The target is a DUF2520 domain-containing protein from an unclassified Siphonobacter.

Target sequence: MPLTSLREQLSIYSDVEVKAGVFYPLQSISKKVELNWTEVPLCIEGEDEGVETLLIEIAKSISEEVYLINSSERLRLHLAAVWANNFPNHLWAITKELLAEQNLDFDLMRPIIKETFRKAMEAEHPAEVQTGPARRGDQSTMQKHQLLLEEQPQWSRLYSVLSESIMQWYL

Starting binder sequence: RRRLELEYASDDADEEDRREVVSSFASALKKVYETGTDEAMEELAEAQKEALRKLGVVPRVVEEGV

Here is the predicted structure of the unmutated complex.
Amino acid sequence: MPLTSLREQLSIYSDVEVKAGVFYPLQSISKKVELNWTEVPLCIEGEDEGVETLLIEIAKSISEEVYLINSSERLRLHLAAVWANNFPNHLWAITKELLAEQNLDFDLMRPIIKETFRKAMEAEHPAEVQTGPARRGDQSTMQKHQLLLEEQPQWSRLYSVLSESIMQWYL
Amino acid sequence: RRRLELEYASDDADEEDRREVVSSFASALKKVYETGTDEAMEELAEAQKEALRKLGVVPRVVEEGV
């Protein structure tokens, strides 16, 4: 459920002071995939101490990872989560389509995907383990890739933007 | 990111009411996230009413996963 304006909802309960709180699980939750709640970070904010304490108790009955996170911090966490989860998932969907064009199975990519996460999680900074033609300044390879993407202009734009971002990081 | 430890002190009657609210609310929240059904949302609404009735507090919760 999205956050609805508390003030709009209070118009229904004119004689009751409703105390609001936020329960924000930092996880991509899907109806098709079983979730282990105990490890999911649960981010809590309460309008007052009473609501906040109750939400903390509720959260601790669900997960071992409970945090007090205000609205500003939560927005930044969500932005970071989109980069950490939603965008990579889309890149893997594109990867599957690129392989399918050549009748190759996505399973070929599972080891490199797993290794990418492993190295990024273990490094002091993920930028330290960046590879690929953009990291190396290999213009010839990037040009060949763009030719292969000419019938997919949106993927070509993503390739360019990401490659430029990587090159800029290492200048 | 910050972690919290909850310290708890209560008398037994209040603690039982509070424990019941916590349990039913947690169960309802998990069902809303896992299923998103009208039944799960109705269960959450009932848990909110129970929290108000027993504890005088109504946490309105916004779920927004990644």
């Amino acid at each position: 459920m999205p956050l609805t304006s508390l003030r709009e909802q209070l118009s229904i309960y004119s004689d009751v002071e409703v105390k609001a709180g936020v329960f924000y699980p930092l996880q991509s939750i899907s109806k098709k995939v079983e979730l282990n709640w105990t490890e999911v970070p649960l981010c809590i904010e309460g309008e007052d101490e009473g609501v906040e304490t109750l939400l903390i108790e509720i959260a601790k009955s669900i997960s071992e990872e409970v945090y007090l996170i205000n609205s500003s911090e939560r927005l930044r966490l969500h932005l970071a989560a989109v980069w950490a989860n939603n965008f990579p998932n889309h890149l893997w969907a594109i990867t599957k389509e690129l392989l399918a064009e050549q009748n190759l199975d996505f399973d070929l990519m599972r080891p490199i995907i797993k290794e990418t996460f492993r190295k990024a999680m273990e490094a002091e900074h993920p930028a330290e383990v960046q590879t690929g033609p953009a990291r190396r300044g290999d213009q010839s390879t990037m040009q060949k890739h763009q030719l292969l993407l000419e019938e997919q202009p949106q993927w070509s734009r993503l390739y360019s933007v990401l490659s430029e971002s990587i090159m800029q990081w290492y200048l | 990111r910050r972690r919290l430890e909850l310290e708890y002190a209560s008398d037994d009657a209040d603690e039982e009411d509070r424990r019941e609210v916590v349990s039913s609310f947690a169960s309802a929240l998990k069902k809303v996230y896992e299923t998103g059904t009208d039944e799960a949302m109705e269960e959450l609404a009932e848990a909110q009413k129970e929290a108000l009735r027993k504890l005088g507090v109504v946490p309105r919760v916004v779920e927004e996963g990644v």

All structures and binding effects described here, however believable, are computed predictions and have not been measured.

With the starting binder as the reference, the first variant makes the mutations L4->I, V57->L and V62->I. Loop residue L4 meets target L68 and K60, loop residue V57 rests on target V51, and strand residue V62 skims target G21 to F23. The variant is inferior by the score and is dropped. I4 adds target Y67 but loses a backbone hydrogen bond to K60, L57 moves to target G50, and I62 gains nothing. The lost bond may contribute.

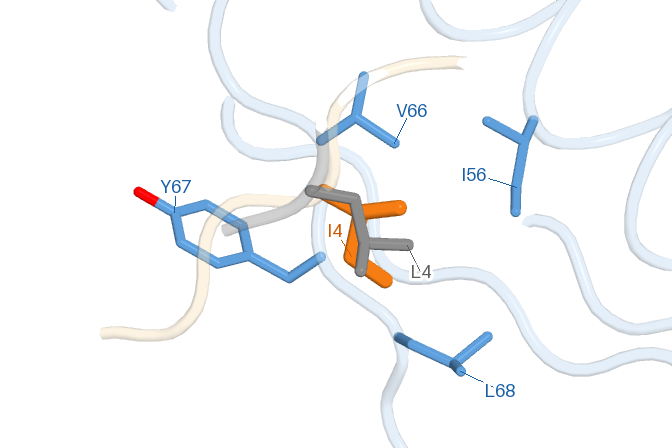
Binder L4->I near target I56, V66, Y67 and L68, with the old side chain gray, the new one orange and target residues blue. Dashes in these pictures mark polar contacts in a single prediction; the text goes by what most predictions agree on, which may be fewer bonds.

R1->Y, R18->F and L55->I come next. In the reference, R1 lies against target Y67, R18 in the first helix forms a salt bridge with target E57, and L55 in the second helix touches target L54. By the score, this combination is far inferior. No reliable bound arrangement emerges. Phenylalanine cannot replace the salt bridge, which is one possible cause.

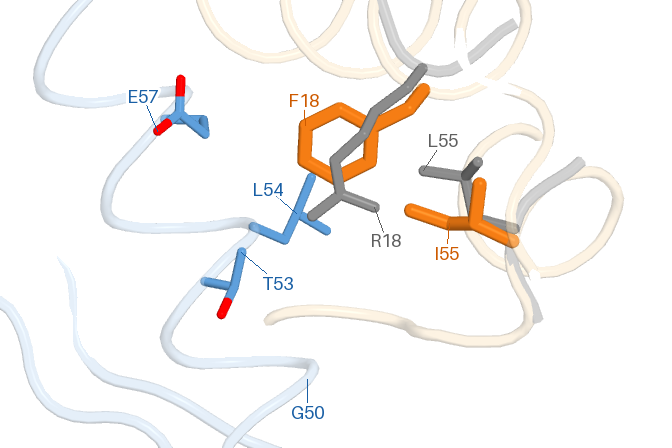
Binder R18->F and L55->I beside target G50, T53, L54 and E57.

Another variant combines V22->Y, V58->D and E63->F. Helical V22 sits on target E57 and I58, loop residue V58 touches target V18, and strand residue E63 grazes target P2. The score is about level, so the reference stays. The binder shifts: Y22 hydrogen-bonds to target E57, D58 pairs its backbone with target K19 and G21, and F63 reaches target I29. These gains may be offset by the loss of binder R18's salt bridge and binder Y33's hydrogen bond to target F23.

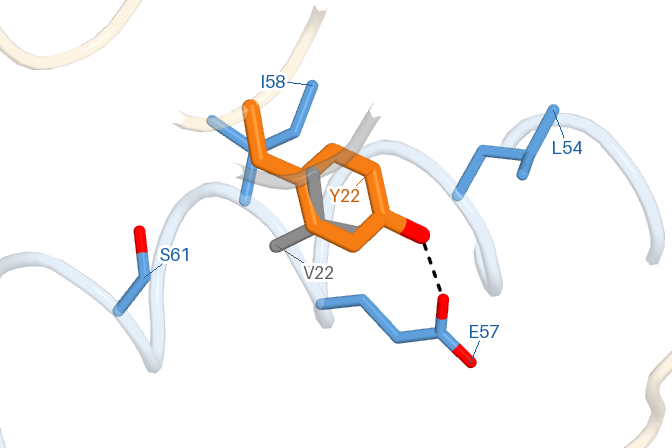
Binder V22->Y with target L54, E57, I58 and S61.

R1->M and R2->Y alter the binder's N-terminal loop, accompanied by E63->Q in the strand. R1 contacts target Y67, R2 forms a salt bridge with target E73, and E63 is only marginally involved. The result is far inferior by the score, and the binder cannot be placed with confidence. Losing positive charge near an acidic target residue could play a part.

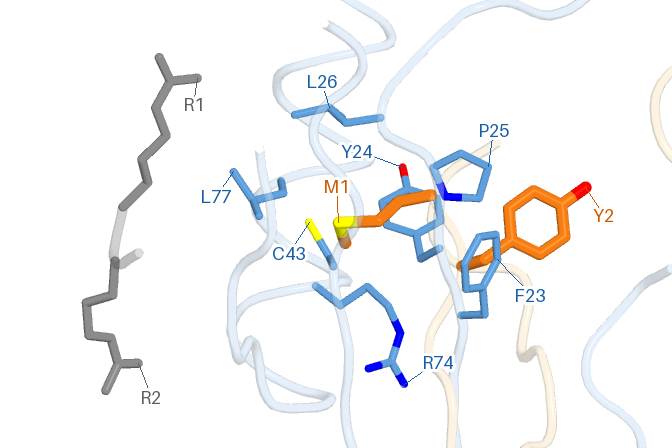
Binder R2->Y and R1->M, laid onto the earlier design's pose, near target F23, Y24, P25, R74 and L77.

V22->L enlarges the binder side chain facing target E57 and I58, while E64->D shortens the strand residue lying on target Y24. The score rates the pair far inferior. With no dependable model of the complex, the cause is uncertain. Both mutations preserve chemical character, which suggests that shape or reach matters at one site or both.

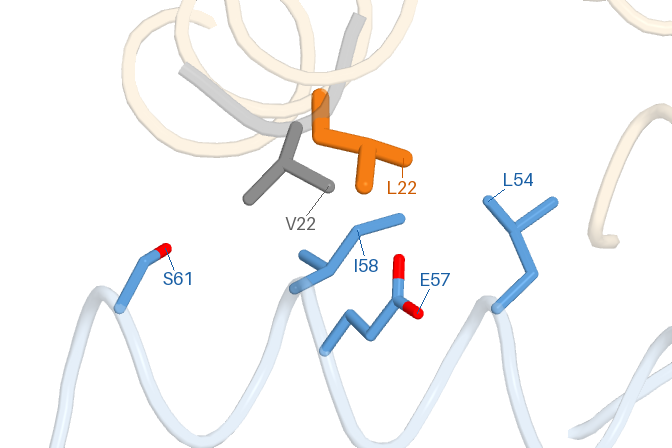
Binder V22->L among target L54, E57, I58 and S61.

R2->I and V66->Y change opposite ends of the binder. R2 pairs with target E73, and the terminal V66 nestles against target L26, Q27, A81 and N85. This variant proves far inferior by the score, and its placement is unresolved. Tyrosine may be too bulky for the valine's site, although the removed charge could also be responsible.

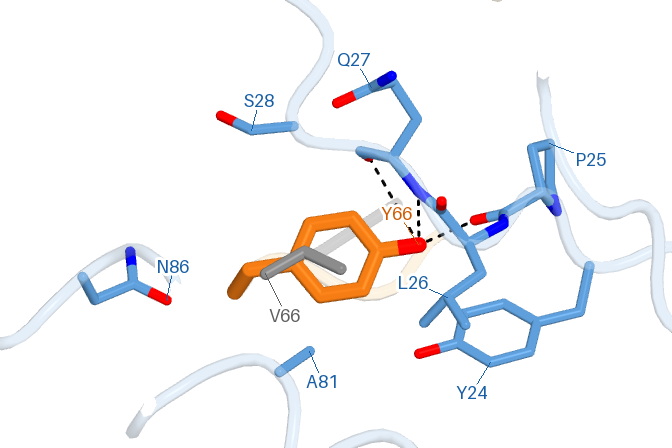
Binder V66->Y near target Y24, L26, Q27, A81 and N86.

The next mutations are R3->H and Y33->Q. Loop residue R3 forms a salt bridge with target E65 and touches Y67. Helical Y33 fits among target F23, P25, I29 and W37 and hydrogen-bonds to the F23 backbone. By the score, the variant is far inferior. It yields no trustworthy complex. Glutamine probably cannot cover this nonpolar patch as a ring does, but its effect is not separated from that of H3.

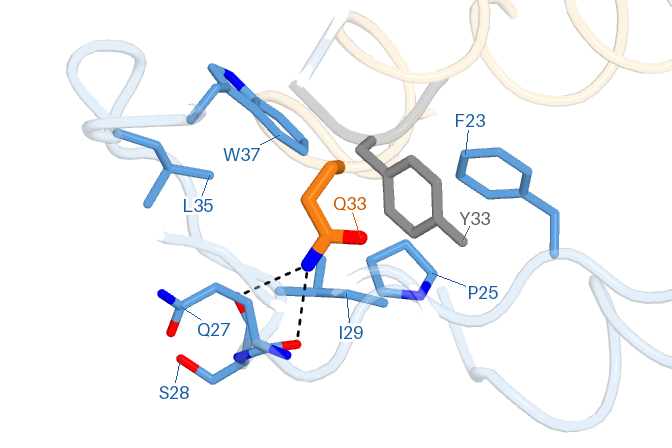
Binder Y33->Q with target F23, P25, I29 and W37.

R2->Q and R3->L replace the arginines paired with target E73 and E65, and A26->M lengthens a helical residue touching target I62. The outcome is far inferior by the score, with no well-defined binding mode. Either the missing salt bridges or crowding where alanine had fitted could account for it.

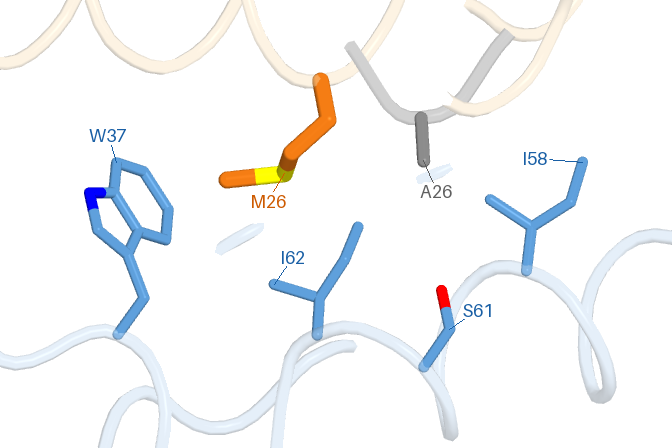
Binder A26->M beside target W37, I58, S61 and I62.

F25->R and M41->E put a charge into each binder helix. F25 leans on target I58, whereas M41 has no consistent target partner. The score marks this variant as far inferior, and its contacts cannot be assigned. Arginine is likely a poor match for isoleucine, and glutamate might disturb the binder's own fold.

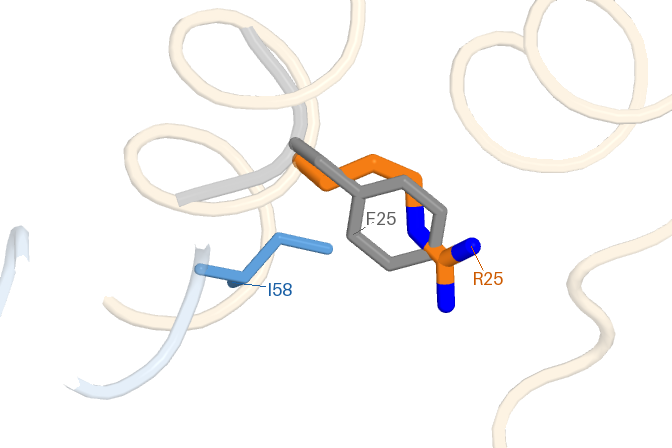
Binder F25->R next to target I58.

Still working from the starting sequence, a variant introduces E5->D and V61->I. Loop residue E5 brushes target K60, and strand residue V61 rests on target F23. It is superior by the score and becomes the reference. D5 has no persistent contact, I61 only grazes target G21, F23 and L55, and binder T35 gains a backbone hydrogen bond to target K31. The local contacts do not explain the improvement.

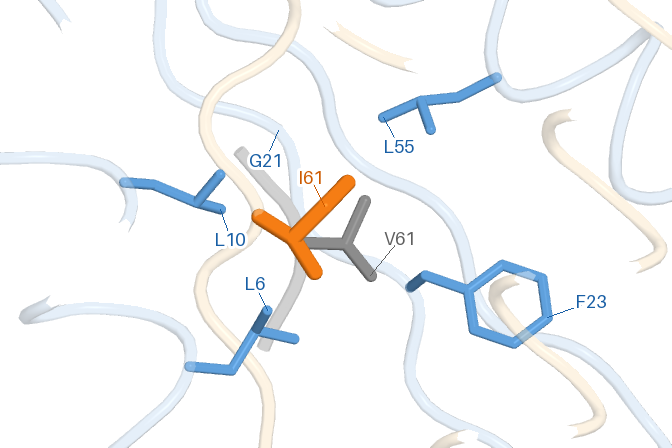
Binder V61->I with target L6, L10, G21, F23 and L55.

V58->H and G65->R modify the loops flanking the binder's strand, where V58 touches target V18 and G65 lies at the fringe of target Y24 and H78. The score finds the pair superior, and both are carried forward. H58 keeps the V18 contact and adds a backbone hydrogen bond with target K19, while R65 stays peripheral. As the binder shifts, its P59 trades target L55 for V51, its E64 reaches target V22, and its V66 reaches target Y24. Better seating of the whole strand is a plausible reason, though neither mutation can be credited alone.

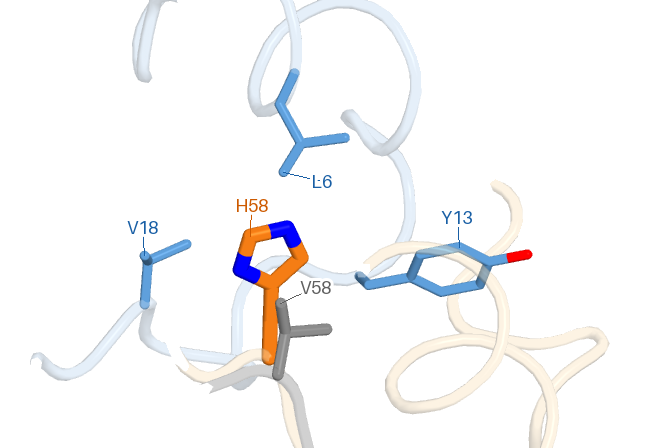
Binder V58->H near target L6, Y13 and V18.

Tyrosines enter through R18->Y, V22->Y and E63->Y. In the reference, R18 pairs with target E57, V22 contacts target E57 and I58, and E63 lightly meets target F23. This set is far inferior by the score. Y18 finds no lasting partner, Y22 lies on target L54 and E57, Y63 remains marginal, and binder E64 leaves target V22. An earlier variant with Y22 lost the same salt bridge yet held level, perhaps because it had compensating backbone bonds.

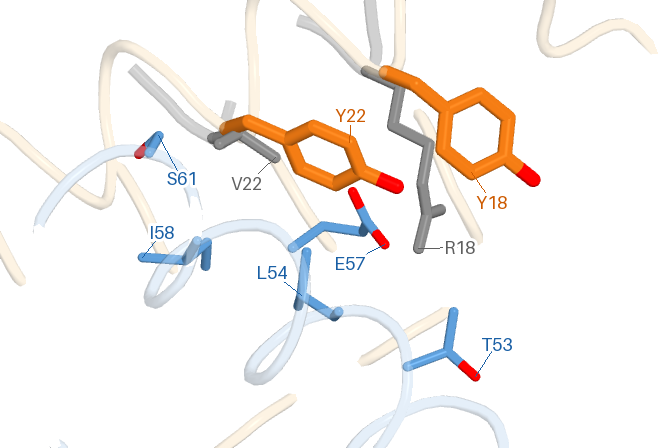
Binder V22->Y and R18->Y with target T53, L54, E57, I58 and S61.

R2->Y, R3->S and L55->F act on binder residues now at the margins: neither arginine holds a steady contact in this reference, and L55 just reaches target L54. The score is far inferior. The new side chains add no contacts, but the binder moves. Despite some new packing along its first helix, Y33 loses both its hydrogen bond and its packing with target F23, and binder P59 leaves target V51. The harm therefore seems indirect.

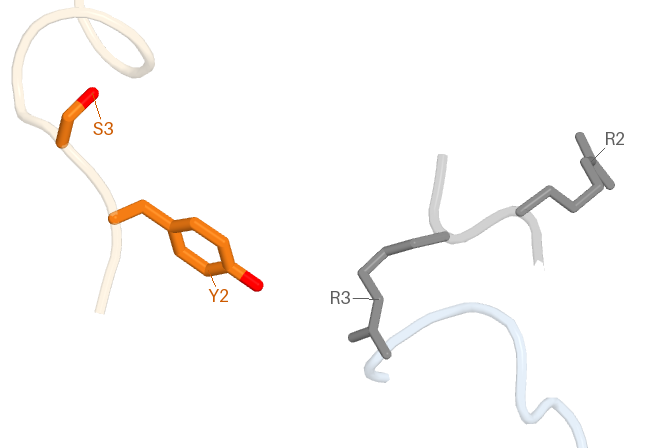
Binder R3->S and R2->Y, with the old binder laid onto the new pose and no target residue near enough to draw.

E20->S changes a helical residue with no regular target contact, and V62->I changes a strand residue whose backbone bonds to target G21. By the score, the variant is inferior. I62 bonds instead to the backbone of target F23 and touches target V22, Y24 and R74. The binder shifts much as in the preceding variant, parting Y33 from target F23 and P59 from target V51, which may outweigh the added packing.

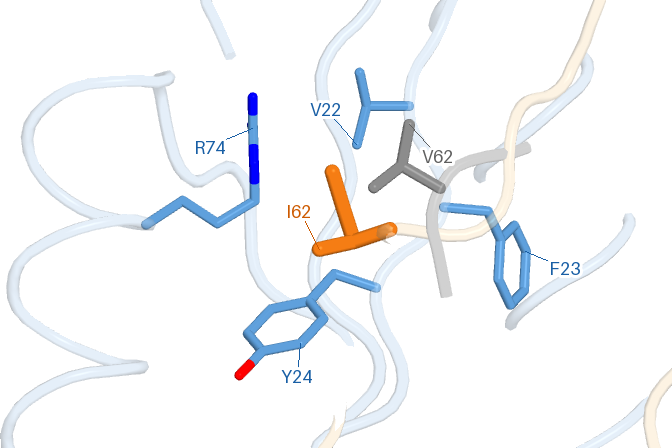
Binder V62->I, with the old binder laid onto the new pose, beside target V22, F23, Y24 and R74.

Y8->N replaces a loop residue that currently has no stable partner, and F25->L replaces the ring resting on target I58. The two designs are comparable by the score, and the reference is kept. L25 maintains the I58 contact. Together with the arginine variant, this suggests that position 25 needs a nonpolar side chain, though not necessarily an aromatic one.

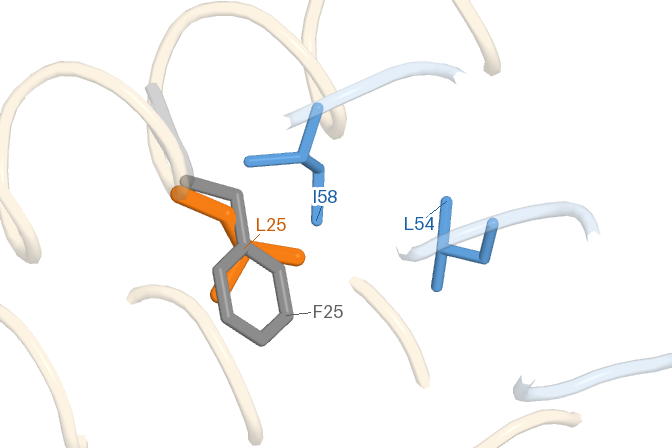
Binder F25->L with target L54 and I58.

A further variant joins L4->P, V57->L and V62->I. Here L4 lacks a steady contact, V57 touches target V51, and V62 bonds to the backbone of target G21. Superior by the score, it becomes the reference. The binder resettles, with P4 against target I56 and V66 and L57 against target G50 and L54. I62 pairs with both target G21 and F23 while touching target V22, and binder H58 gains a hydrogen bond to the backbone of target V16. Proline may help by stiffening the loop. However, the inferior first variant, which shared L57 and I62, also lacked the mutations adopted since, so proline's role is not isolated.

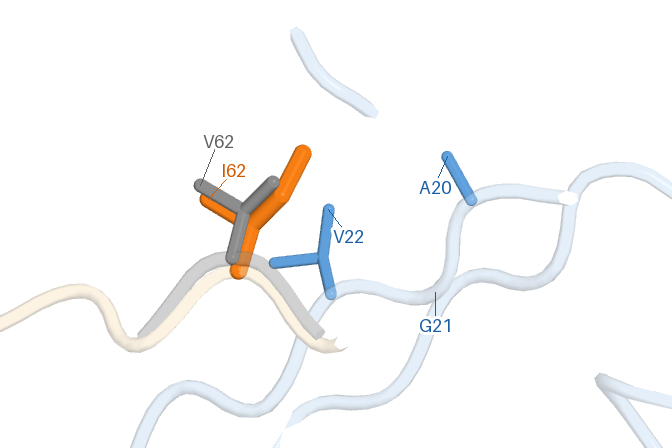
Binder V62->I alongside target A20, G21 and V22.

Y33->F is tried with the reversal I62->V. Y33 occupies the patch of target F23, P25, I29 and W37 and bonds to the F23 backbone, while I62 runs along target G21 to F23. The score is essentially unchanged, and neither mutation is adopted. F33 keeps the packing without the hydrogen bond, and V62 keeps its backbone bonds without touching target V22. Unless the effects cancel, the ring and the backbone pairing appear to matter more than the hydroxyl or the extra methyl.

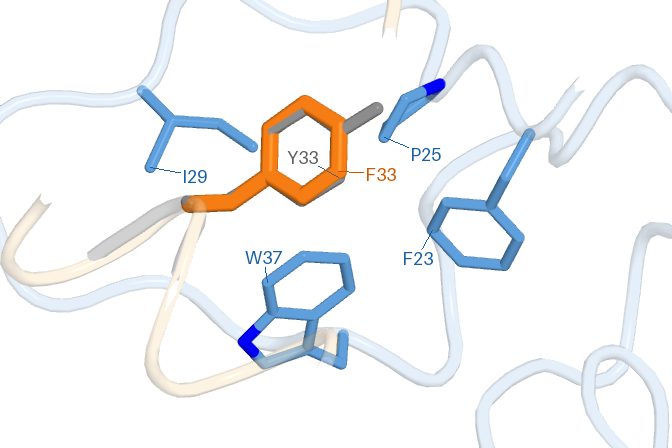
Binder Y33->F among target F23, P25, I29 and W37.

The best design carries L4->P, E5->D, V57->L, V58->H, V61->I, V62->I and G65->R. It is far superior to the start by the score, and its interface is predicted with confidence.

Final binder sequence: RRRPDLEYASDDADEEDRREVVSSFASALKKVYETGTDEAMEELAEAQKEALRKLGLHPRIIEERV

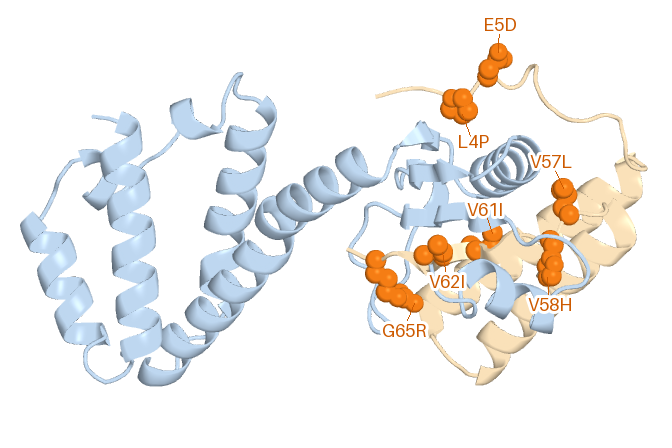
The whole final complex, with the target pale blue, the binder pale orange and side chains that differ from the start as orange spheres.

The predictions favor a binder that pairs its backbone with the target strand at K19, G21 and F23, using binder positions 58, 60, 62 and 64. Nonpolar side chains support this pairing: binder L57, P59 and I61 cover target G50, V51, L54 and L55, while the value of isoleucine over valine at 62 depends on context. Binder H58 lies on target V16 and V18, binder E64 forms a salt bridge with target R74, and a compact valine at 66 fits against target Y24, L26, Q27 and A81.

Along the binder's first helix, the favored pattern is an aromatic ring at 33 for target F23, P25, I29 and W37, a nonpolar residue at 25 for target I58, small side chains at 22 and 26, and arginine at 18 opposite target E57. The N-terminal loop does best with its arginines retained, R3 pairing with target E65, and with proline at 4.

The predictions argue against polar replacements at binder 25 and 33, aromatic ones at 18, added bulk at 26 or 66, a shorter acid at 64, and removal of the N-terminal arginines, although each warning rests on combined mutations. They also suggest that extra local packing is worth little when it pulls binder Y33 away from target F23.